# Greasy ridges, acidic edges: designing a binder for a replicative helicase

Some protein surfaces ask for two kinds of chemistry at once. On this one, greasy target residues (L65, I69, L87, V91, V92) sit among acidic ones (E66, D84, E94), and a loop running from E76 to E81 adds more acid beside L78. A binder has to cover the grease without stranding its own charges or burying the target's unpaired.

The target is the replicative DNA helicase from Vibrionaceae, possibly just one domain of it. Such helicases unwind DNA ahead of the copying machinery.

Target: MRRTAQIPPHSLEAELNVISGLLYNNAAWSEVSHHLHRDMFYGRTHRYLFDSLATLLAFHKDVSLEMLISELSKREVLNNEVFDSDLQQLVVLESNAVNAVRYVDVVVDRYKQRQLMFNKNCDI

The binder is a 65-residue minibinder that meets the target with its helices 1 and 3.

Starting design: SRKLEMAIRFLEAADPDEEDLEEVFEELREIRESGDLSPEEAAERLLLTALRILIRNYRKRRRAQ

Folding the sequences together gives this model.
């Protein structure tokens, strides 16, 4: 029997680049915030990173990686070492505002594809 | 540089002990001995060390509660 199940469409690279771009260029948040919500992120750690970052951006004019790590600690998720790789990548990866906008389109597109796949499975 | 400024902020937030500071000093020594790192590469290595110390110290605070 041939397998028909597939990995849901996503791009972890695009997701991390959105987070990185918003972290290192907070001004881009006002341009993209109405397009984004946490369910658009396929990566589970990326969902926590985005939620934490979006919360900080709502309450602060200047958000740094240190503030993001502090917020993750307050949410009691830093005990899970799965965040270590993503946080290290945020140090290494440096996106600009132009890259953040481009990667937002990829994240949204993959989310829409996942929604279509889910709706197919739920048709009457 | 931007990464160096971030490393300093990470270390300040970490409240490093003597062992943490020895780790930083050892990393600075290794950066010097590598001999061919750009300033940006050196700052990145230091920032990654500062990140490791910060995360470790946040985890220690959790255990003390």
């Amino acid at each position: 029997m041939r397998r028909t199940a597939q990995i849901p469409p996503h791009s972890l690279e695009a997701e991390l680049n959105v987070i990185s771009g918003l972290l290192y260029n907070n001004a881009a948040w006002s341009e993209v915030s109405h397009h984004l919500h946490r369910d658009m992120f396929y990566g589970r750690t990326h969902r926590y990173l985005f939620d934490s970052l979006a919360t900080l951006l709502a309450f602060h004019k200047d958000v740094s990686l240190e503030m993001l790590i502090s917020e993750l600690s307050k949410r009691e998720v830093l005990n899970n070492e799965v965040f270590d790789s993503d946080l290290q990548q945020l140090v290494v990866l440096e996106s600009n505002a132009v890259n953040a906008v481009r990667y937002v389109d990829v994240v949204v597109d993959r989310y829409k594809q996942r929604q279509l796949m889910f709706n197919k499975n739920c048709d009457i | 540089s931007r990464k160096l400024e971030m490393a300093i902020r990470f270390l300040e937030a970490a409240d490093p002990d003597e062992e943490d500071l020895e780790e930083v000093f050892e990393e600075l020594r290794e950066i010097r001995e590598s001999g061919d790192l750009s300033p940006e590469e050196a700052a990145e290595r230091l920032l990654l060390t500062a990140l490791r110390i910060l995360i470790r110290n946040y985890r220690k605070r959790r255990r003390a509660q």

Every structure here is a model, and every binding effect is computed from such models, not measured.

In the starting model, the binder's M6, F10 and A13 on helix 1 face the target's Y24, L65 and E66. On helix 3, L47, L48, L51 and L54 pack along the greasy surface, while Y58, R59 and R62 reach S73, L78, D84 and E76. The binder's E40 sits close to the target's E94, an unhelpful pairing of like charges. Edits come in pairs, so an outcome belongs to the pair unless another mutant separates the two.

## The leucine stripe and the arginine end of helix 3

What happens if the middle of helix 3 gains a charge and its tyrosine becomes greasy, with L48D and Y58L? The mutant scores far below the current lead, which stays the starting design. L48 packs on the target's Q88 and V91, while Y58 hydrogen-bonds to E66 and packs on I69, S70, S73 and L78. The mutant has no confidently modelled interface, so its new contacts can't be read. A likely problem is D48, which puts a negative charge where a greasy side chain had packed.

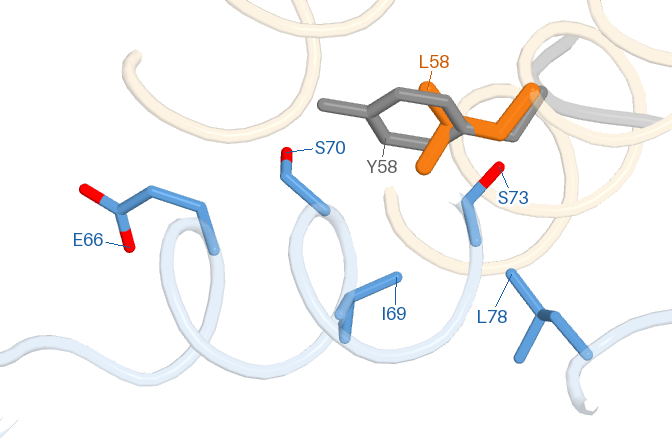
Y58L in close-up, with the old side chain in gray, the new one in orange and the target's E66, I69, S70, S73 and L78 in blue. Throughout, dashed lines are the polar contacts of just the one model drawn; only those that persist from model to model count as bonds in the text.

Can helix 3 take a larger aromatic ring at one position and lose a charge at another, through L51Y and R62I? The pair is predicted to be highly damaging, and the lead is unchanged. L51 packs on the target's L87 and Q88; R62 forms a salt bridge with E76. Here too the modelled placement is too uncertain to show what replaces them. Isoleucine has no charge to offer E76, which may be part of the cost.

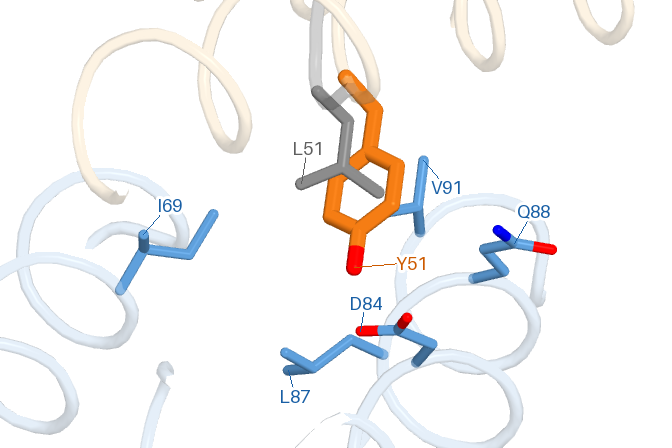
L51Y in close-up, with the target's I69, D84, L87, Q88 and V91.

## Position 10 on helix 1, and its partners across the groove

Would a smaller greasy residue on helix 1 and a neutral one near the loop serve as well, as in F10I with R59N? This mutant is disfavored by the calculation, so the starting design still leads. F10 packs on the target's L65 and E66, but I10 makes only slight contact with I69. R59 gives up its salt bridge with D84 and its hydrogen bond to the backbone of L78, leaving N59 just grazing L78. Elsewhere, the binder's I55 gains L78 while Y58 loses I69. Asparagine's lack of charge plausibly explains the lost pairing with D84.

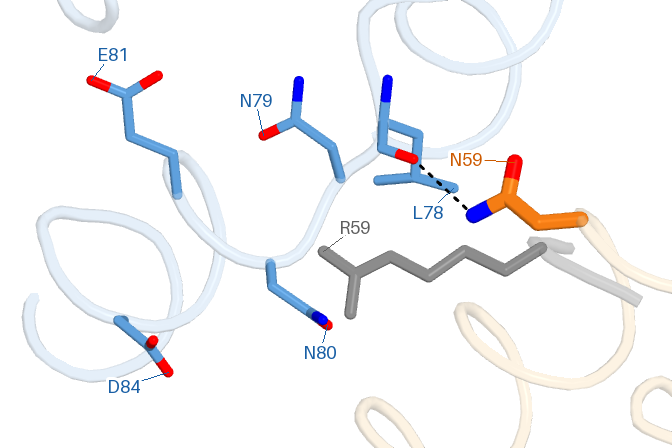
R59N in close-up, with the target's L78, N79, N80, E81 and D84.

What if position 10 becomes leucine instead, and a loop acid grows slightly longer, in F10L plus D15E? The pair is predicted to strengthen binding, and both edits carry forward into a new lead. L10 still packs on the target's L65 and E66, as F10 did, and position 15 has no steady target contact before or after. The edited sites therefore don't explain the gain. Elsewhere, K3 picks up packing and a salt bridge with E94, while L48 loses V91. That new pairing of opposite charges may help, though nothing here separates the two edits.

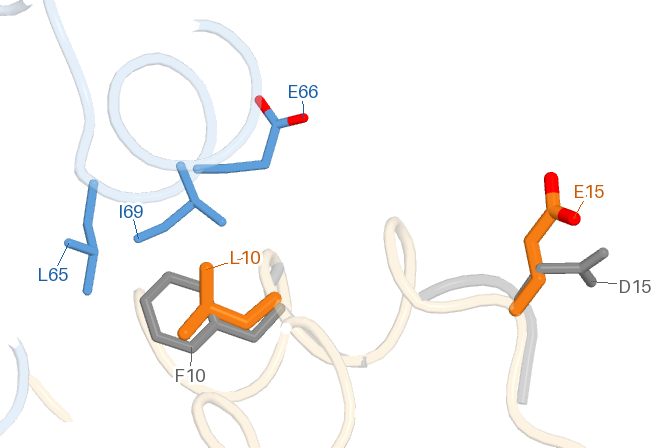
F10L and D15E in close-up, with the target's L65, E66 and I69.

Does the interface accept a flexible methionine on helix 1 and a small serine on helix 3, in L10M with Y58S? Predicted binding weakens greatly, and the current lead holds. M10 keeps L65 but loses E66. The larger change is at 58, where tyrosine's packing on I69, S70, S73 and L78 shrinks to light touches on I69 and S73. The binder's L54 gains E66 and I55 gains L87, but M6 loses L65 and L51 loses I69. Serine is small and polar, so it probably covers too little of this greasy patch.

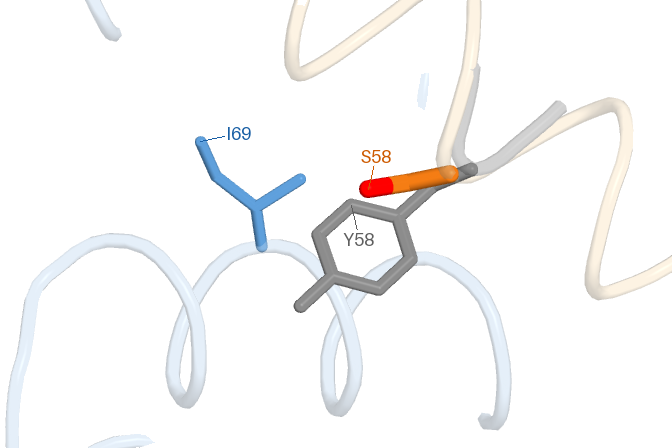
Y58S in close-up, with the old binder laid onto the new pose and the target's I69 drawn.

## Around E66 and down to the loop

Could a longer side chain on helix 1 make up for a lost charge on helix 3, with A13M and R62T? The mutant scores below the current lead, which is kept. M13 does reach further, packing on the target's E66, I69 and S70 where A13 only grazes E66, and the binder's R9 gains a salt bridge with E66. But T62 swaps the salt bridge with E76 for packing on N79, and both L51 and Y58 lose I69. Threonine can't replace arginine's charge, a loss the added contacts may not repay.

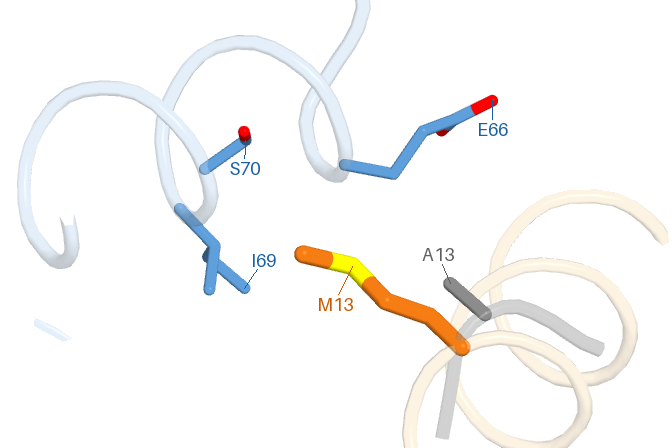
A13M in close-up, with the target's E66, I69 and S70.

How does the leucine stripe respond to an acid and a large aromatic, L48E and L54W? This pair is predicted to be severely deleterious, so nothing changes in the lead. There, L48 packs on the target's Q88 and V92, and L54 on I69. No reliable arrangement emerges for the mutant. Glutamate's charge is a poor match for the greasy contact with V92, though the bulk of W54 could matter too.

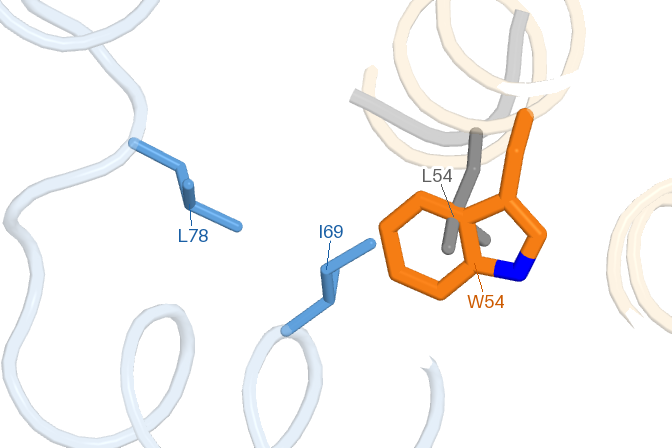
L54W in close-up, with the target's I69 and L78.

What do a polar residue at 6 and a greasy one at 9 do to helix 1, in M6N with R9L? The calculation disfavors them, and the lead stands. M6 packs on the target's Y24 and L65, whereas N6 only brushes Y24 and E94. R9's light contact with S64 and E66 disappears in L9. The binder's K3 gains V92 and L10 gains I69, but K3 loses its salt bridge with E94. Polar asparagine is probably a weaker partner for L65 than methionine is.

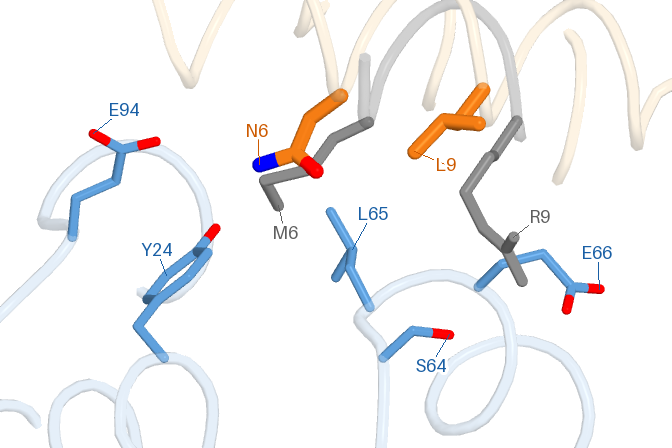
M6N and R9L in close-up, with the target's Y24, S64, L65, E66 and E94.

## Where helix 3 meets L78 and L87

Can two neighboring greasy positions be reshaped together, with I55L and Y58I? The pair is predicted to be advantageous, and both edits join the lead. I55 only skims the target's D84 and L87, while L55 packs on L78 and L87. I58 keeps S73 but gives up tyrosine's packing on I69, S70 and L78. Around them, K3 gains a hydrogen bond to the backbone of V91, L48 gains V91 and R59 gains N79, while L51 loses I69 and R62 loses E76. The better greasy match at 55 is a reasonable explanation, but the edits were not tested apart.

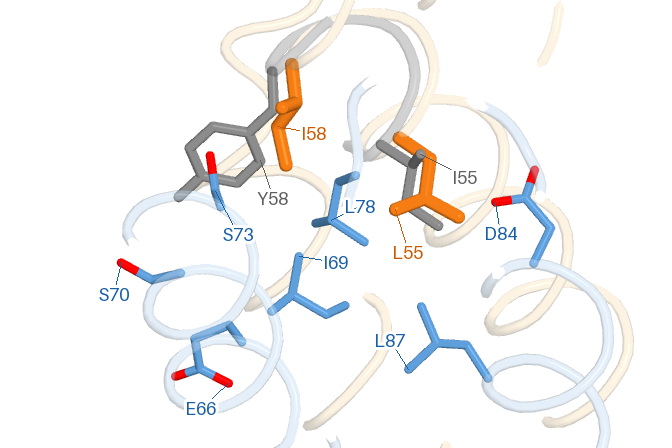
Y58I and I55L in close-up, with the target's E66, I69, S70, S73, L78, D84 and L87.

Is methionine at 6 replaceable by leucine, and does a charge at 25 matter, in M6L plus F25R? This mutant is predicted to weaken binding, leaving the lead as it was. L6 keeps the target's L65 but loses Y24; position 25 has no steady contact either way. The binder's K3 also loses its hydrogen bond to the backbone of V91, and L10 loses L65. Leucine is just as greasy, so reach may be what counts: methionine is the longer side chain.

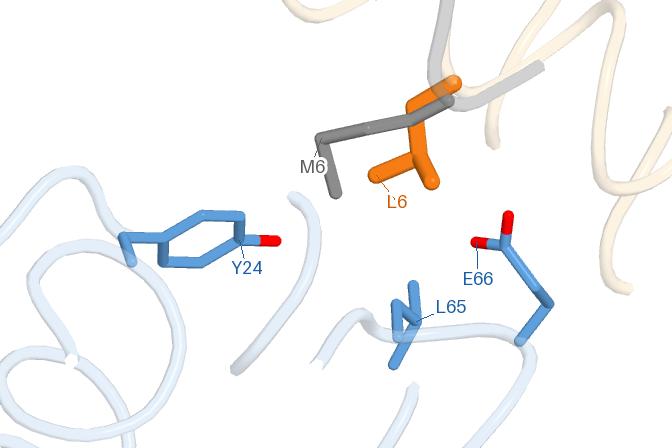
M6L in close-up, with the target's Y24, L65 and E66.

Will the stripe tolerate a polar ring beside a more flexible greasy chain, L48H with L51M? The mutant falls far below the current lead in the scoring and is dropped. In the lead, L48 packs on the target's Q88, V91 and V92, and L51 on L87 and Q88. The model doesn't settle on a dependable interface for the mutant. Histidine's polarity is the likelier trouble, since methionine stays greasy, but the pair leaves that open.

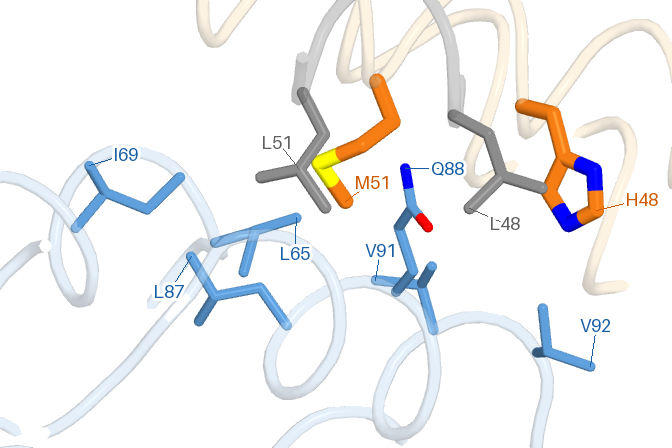
L51M and L48H in close-up, with the target's L65, I69, L87, Q88, V91 and V92.

## The Y24 end and the acidic E94 corner

What if both helices receive a valine, through M6V and E44V? The pair is predicted to be deleterious, and the lead is retained. V6 still packs on the target's L65 but no longer on Y24. E44's packing on V92 fades to slight contact with V91 and V92. The binder's K3 loses its hydrogen bond to the backbone of V91, and L10 loses L65. Valine is shorter than methionine, which probably explains the lost reach to Y24.

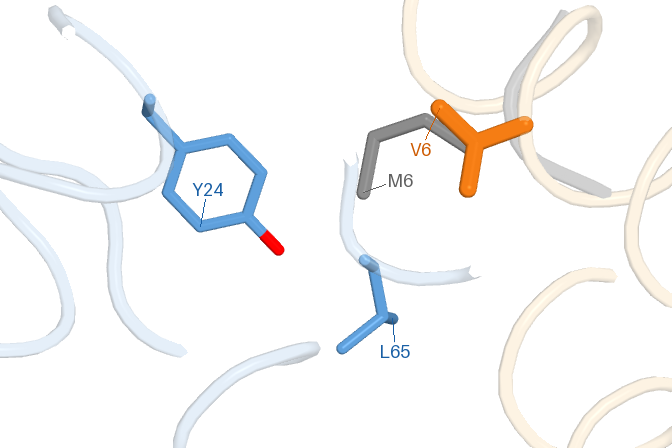
M6V in close-up, with the target's Y24 and L65.

Can position 10 hold a tyrosine while 62 turns greasy, in L10Y and R62L? Predicted binding drops sharply, so the lead remains. Y10 packs on the target's L65 and E66 just as L10 does. R62, which now hydrogen-bonds to S73 and its backbone, becomes an L62 that only grazes S73, L78 and N79. The binder's R2 loses Y24, and K3 loses the backbone of V91. Leucine's side chain can't hydrogen-bond, which fits the loss at 62 but may not account for the size of the drop.

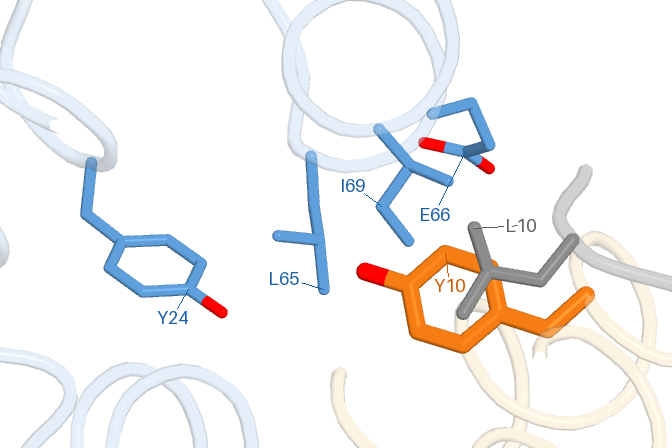
L10Y in close-up, with the target's Y24, L65, E66 and I69.

What follows from adding an aromatic at 11 and trimming a leucine at 47, with L11F and L47A? The calculation favors this mutant, and both edits enter the lead. Position 11 has no steady target contact before or after, and A47 merely grazes V91, where L47 packs. The binder's R2 gains a salt bridge with E94, while K3 gains packing on V91 and a hydrogen bond to S95. R2 loses packing on Y24, and M6 loses L65. The added charge pairing at E94 may contribute, but the contacts don't show which edit matters.

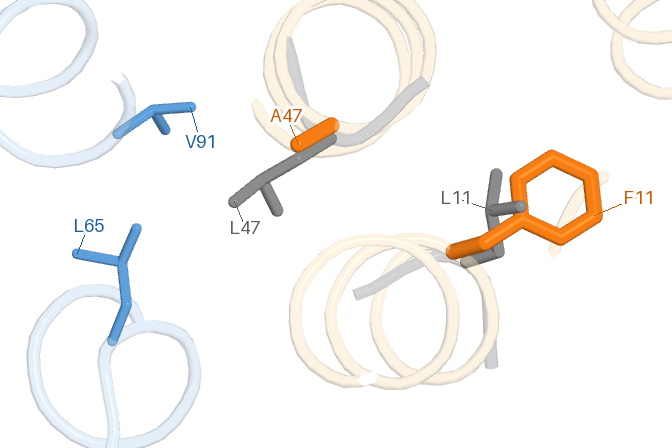
L47A and L11F in close-up, with the target's L65 and V91.

Would shorter or more polar side chains work at 6 and 55, in M6T with L55Q? They are predicted to be strongly damaging, and the lead is unchanged. M6 now packs on the target's Y24, V91 and E94, but T6 only brushes L65. L55 packs on L87, whereas Q55 hydrogen-bonds to N80 and packs on F83. The binder's R2 regains Y24, yet K3 loses its salt bridge with E94. Polar glutamine is probably a poor substitute for leucine beside L87.

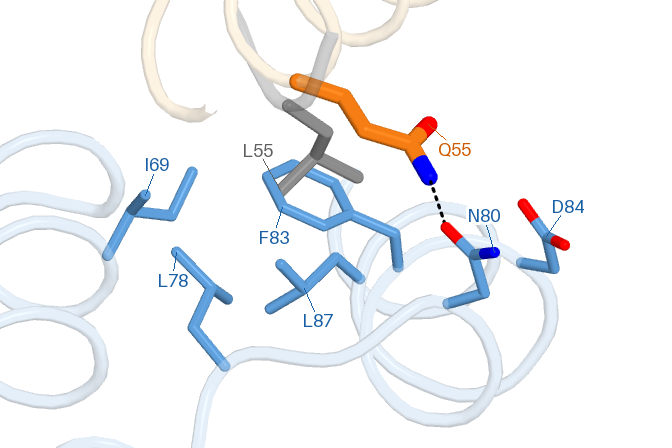
L55Q in close-up, with the target's I69, L78, N80, F83, D84 and L87.

Can greasy residues stand in for charged ones at 44 and 59, through E44V and R59I? The pair scores below the lead and isn't kept. V44 has only slight contact with V91 and V92. R59 has a salt bridge with D84, hydrogen bonds to the backbone of L78 and N80, and packing on E81; I59 just touches N79. The binder's R2 also loses its salt bridge with E94, though L55 gains L78. Isoleucine can't pair with D84, a likely part of the cost.

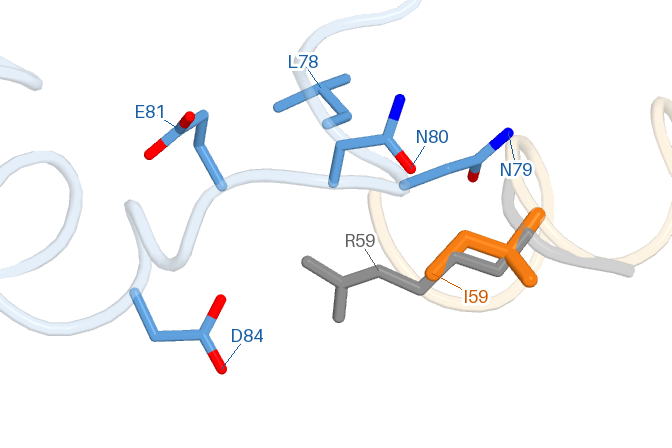
R59I in close-up, with the target's L78, N79, N80, E81 and D84.

What if an acid goes in at 10 and a small polar residue at 51, with L10D and L51T? This mutant is predicted to weaken binding severely, and the lead survives. D10 keeps the target's L65 but loses E66, while T51 leaves L87 and Q88 for L65. The binder's R2 trades its salt bridge with E94 for a hydrogen bond to N25, and K3 shifts from V91 to V92. Repulsion between D10 and the nearby E66, both negative, is one plausible cause.

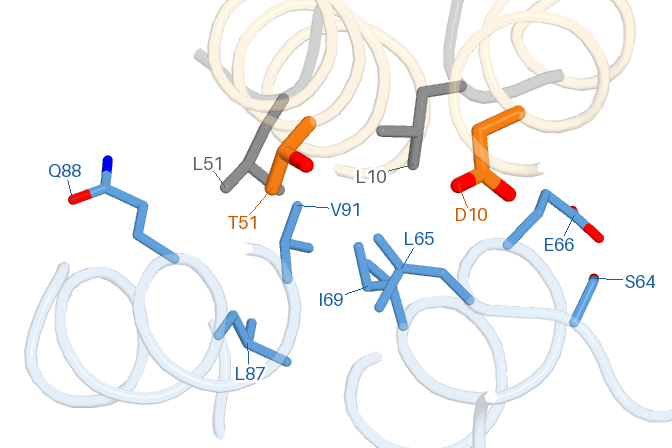
L10D and L51T in close-up, with the target's S64, L65, E66, I69, L87, Q88 and V91.

## The finished interface

The overall best design is the lead that took on L11F and L47A. It also carries F10L, D15E, I55L and Y58I, and is predicted to bind far better than the start.

Final design: SRKLEMAIRLFEAAEPDEEDLEEVFEELREIRESGDLSPEEAAERLALTALRILLRNIRKRRRAQ

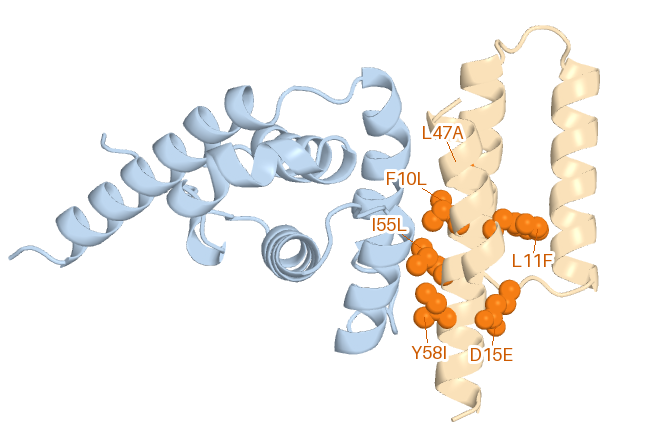
The whole final complex, with the target in pale blue, the binder in pale orange and the side chains that differ from the start as orange spheres.

## What this target wants from a binder

The predictions favor a greasy stripe on helix 3. Leucine at 48 and 51 covers the target's L87, Q88 and V91, and every replacement tried at either position belongs to a strongly disfavored pair. At 48 those were aspartate, glutamate and histidine, so charge and polarity are best avoided there. At 51 even methionine did poorly, though alongside L48H. Leucine at 55 suits L87, and polar glutamine is a doubtful choice. At 58, isoleucine appears in a favored pair, while leucine and serine appear in disfavored ones, so greasiness alone doesn't settle that position.

On helix 1, the predictions favor leucine at 10, against L65 and E66, and methionine at 6, where a long greasy chain reaches Y24. Asparagine, leucine, valine and threonine at 6 all came in disfavored pairs.

The acidic edges call for positive charge. R59 serves D84 and the loop, and both neutral replacements came in disfavored pairs. R62, near E76 and S73, shows the same pattern. R2 and K3 meet E94 in the final model, but neither was edited, so their value is inferred from contacts alone. L47A and the changes at 11 and 15 came in favored pairs without a clear contact to explain them, and are better treated as open questions than as rules.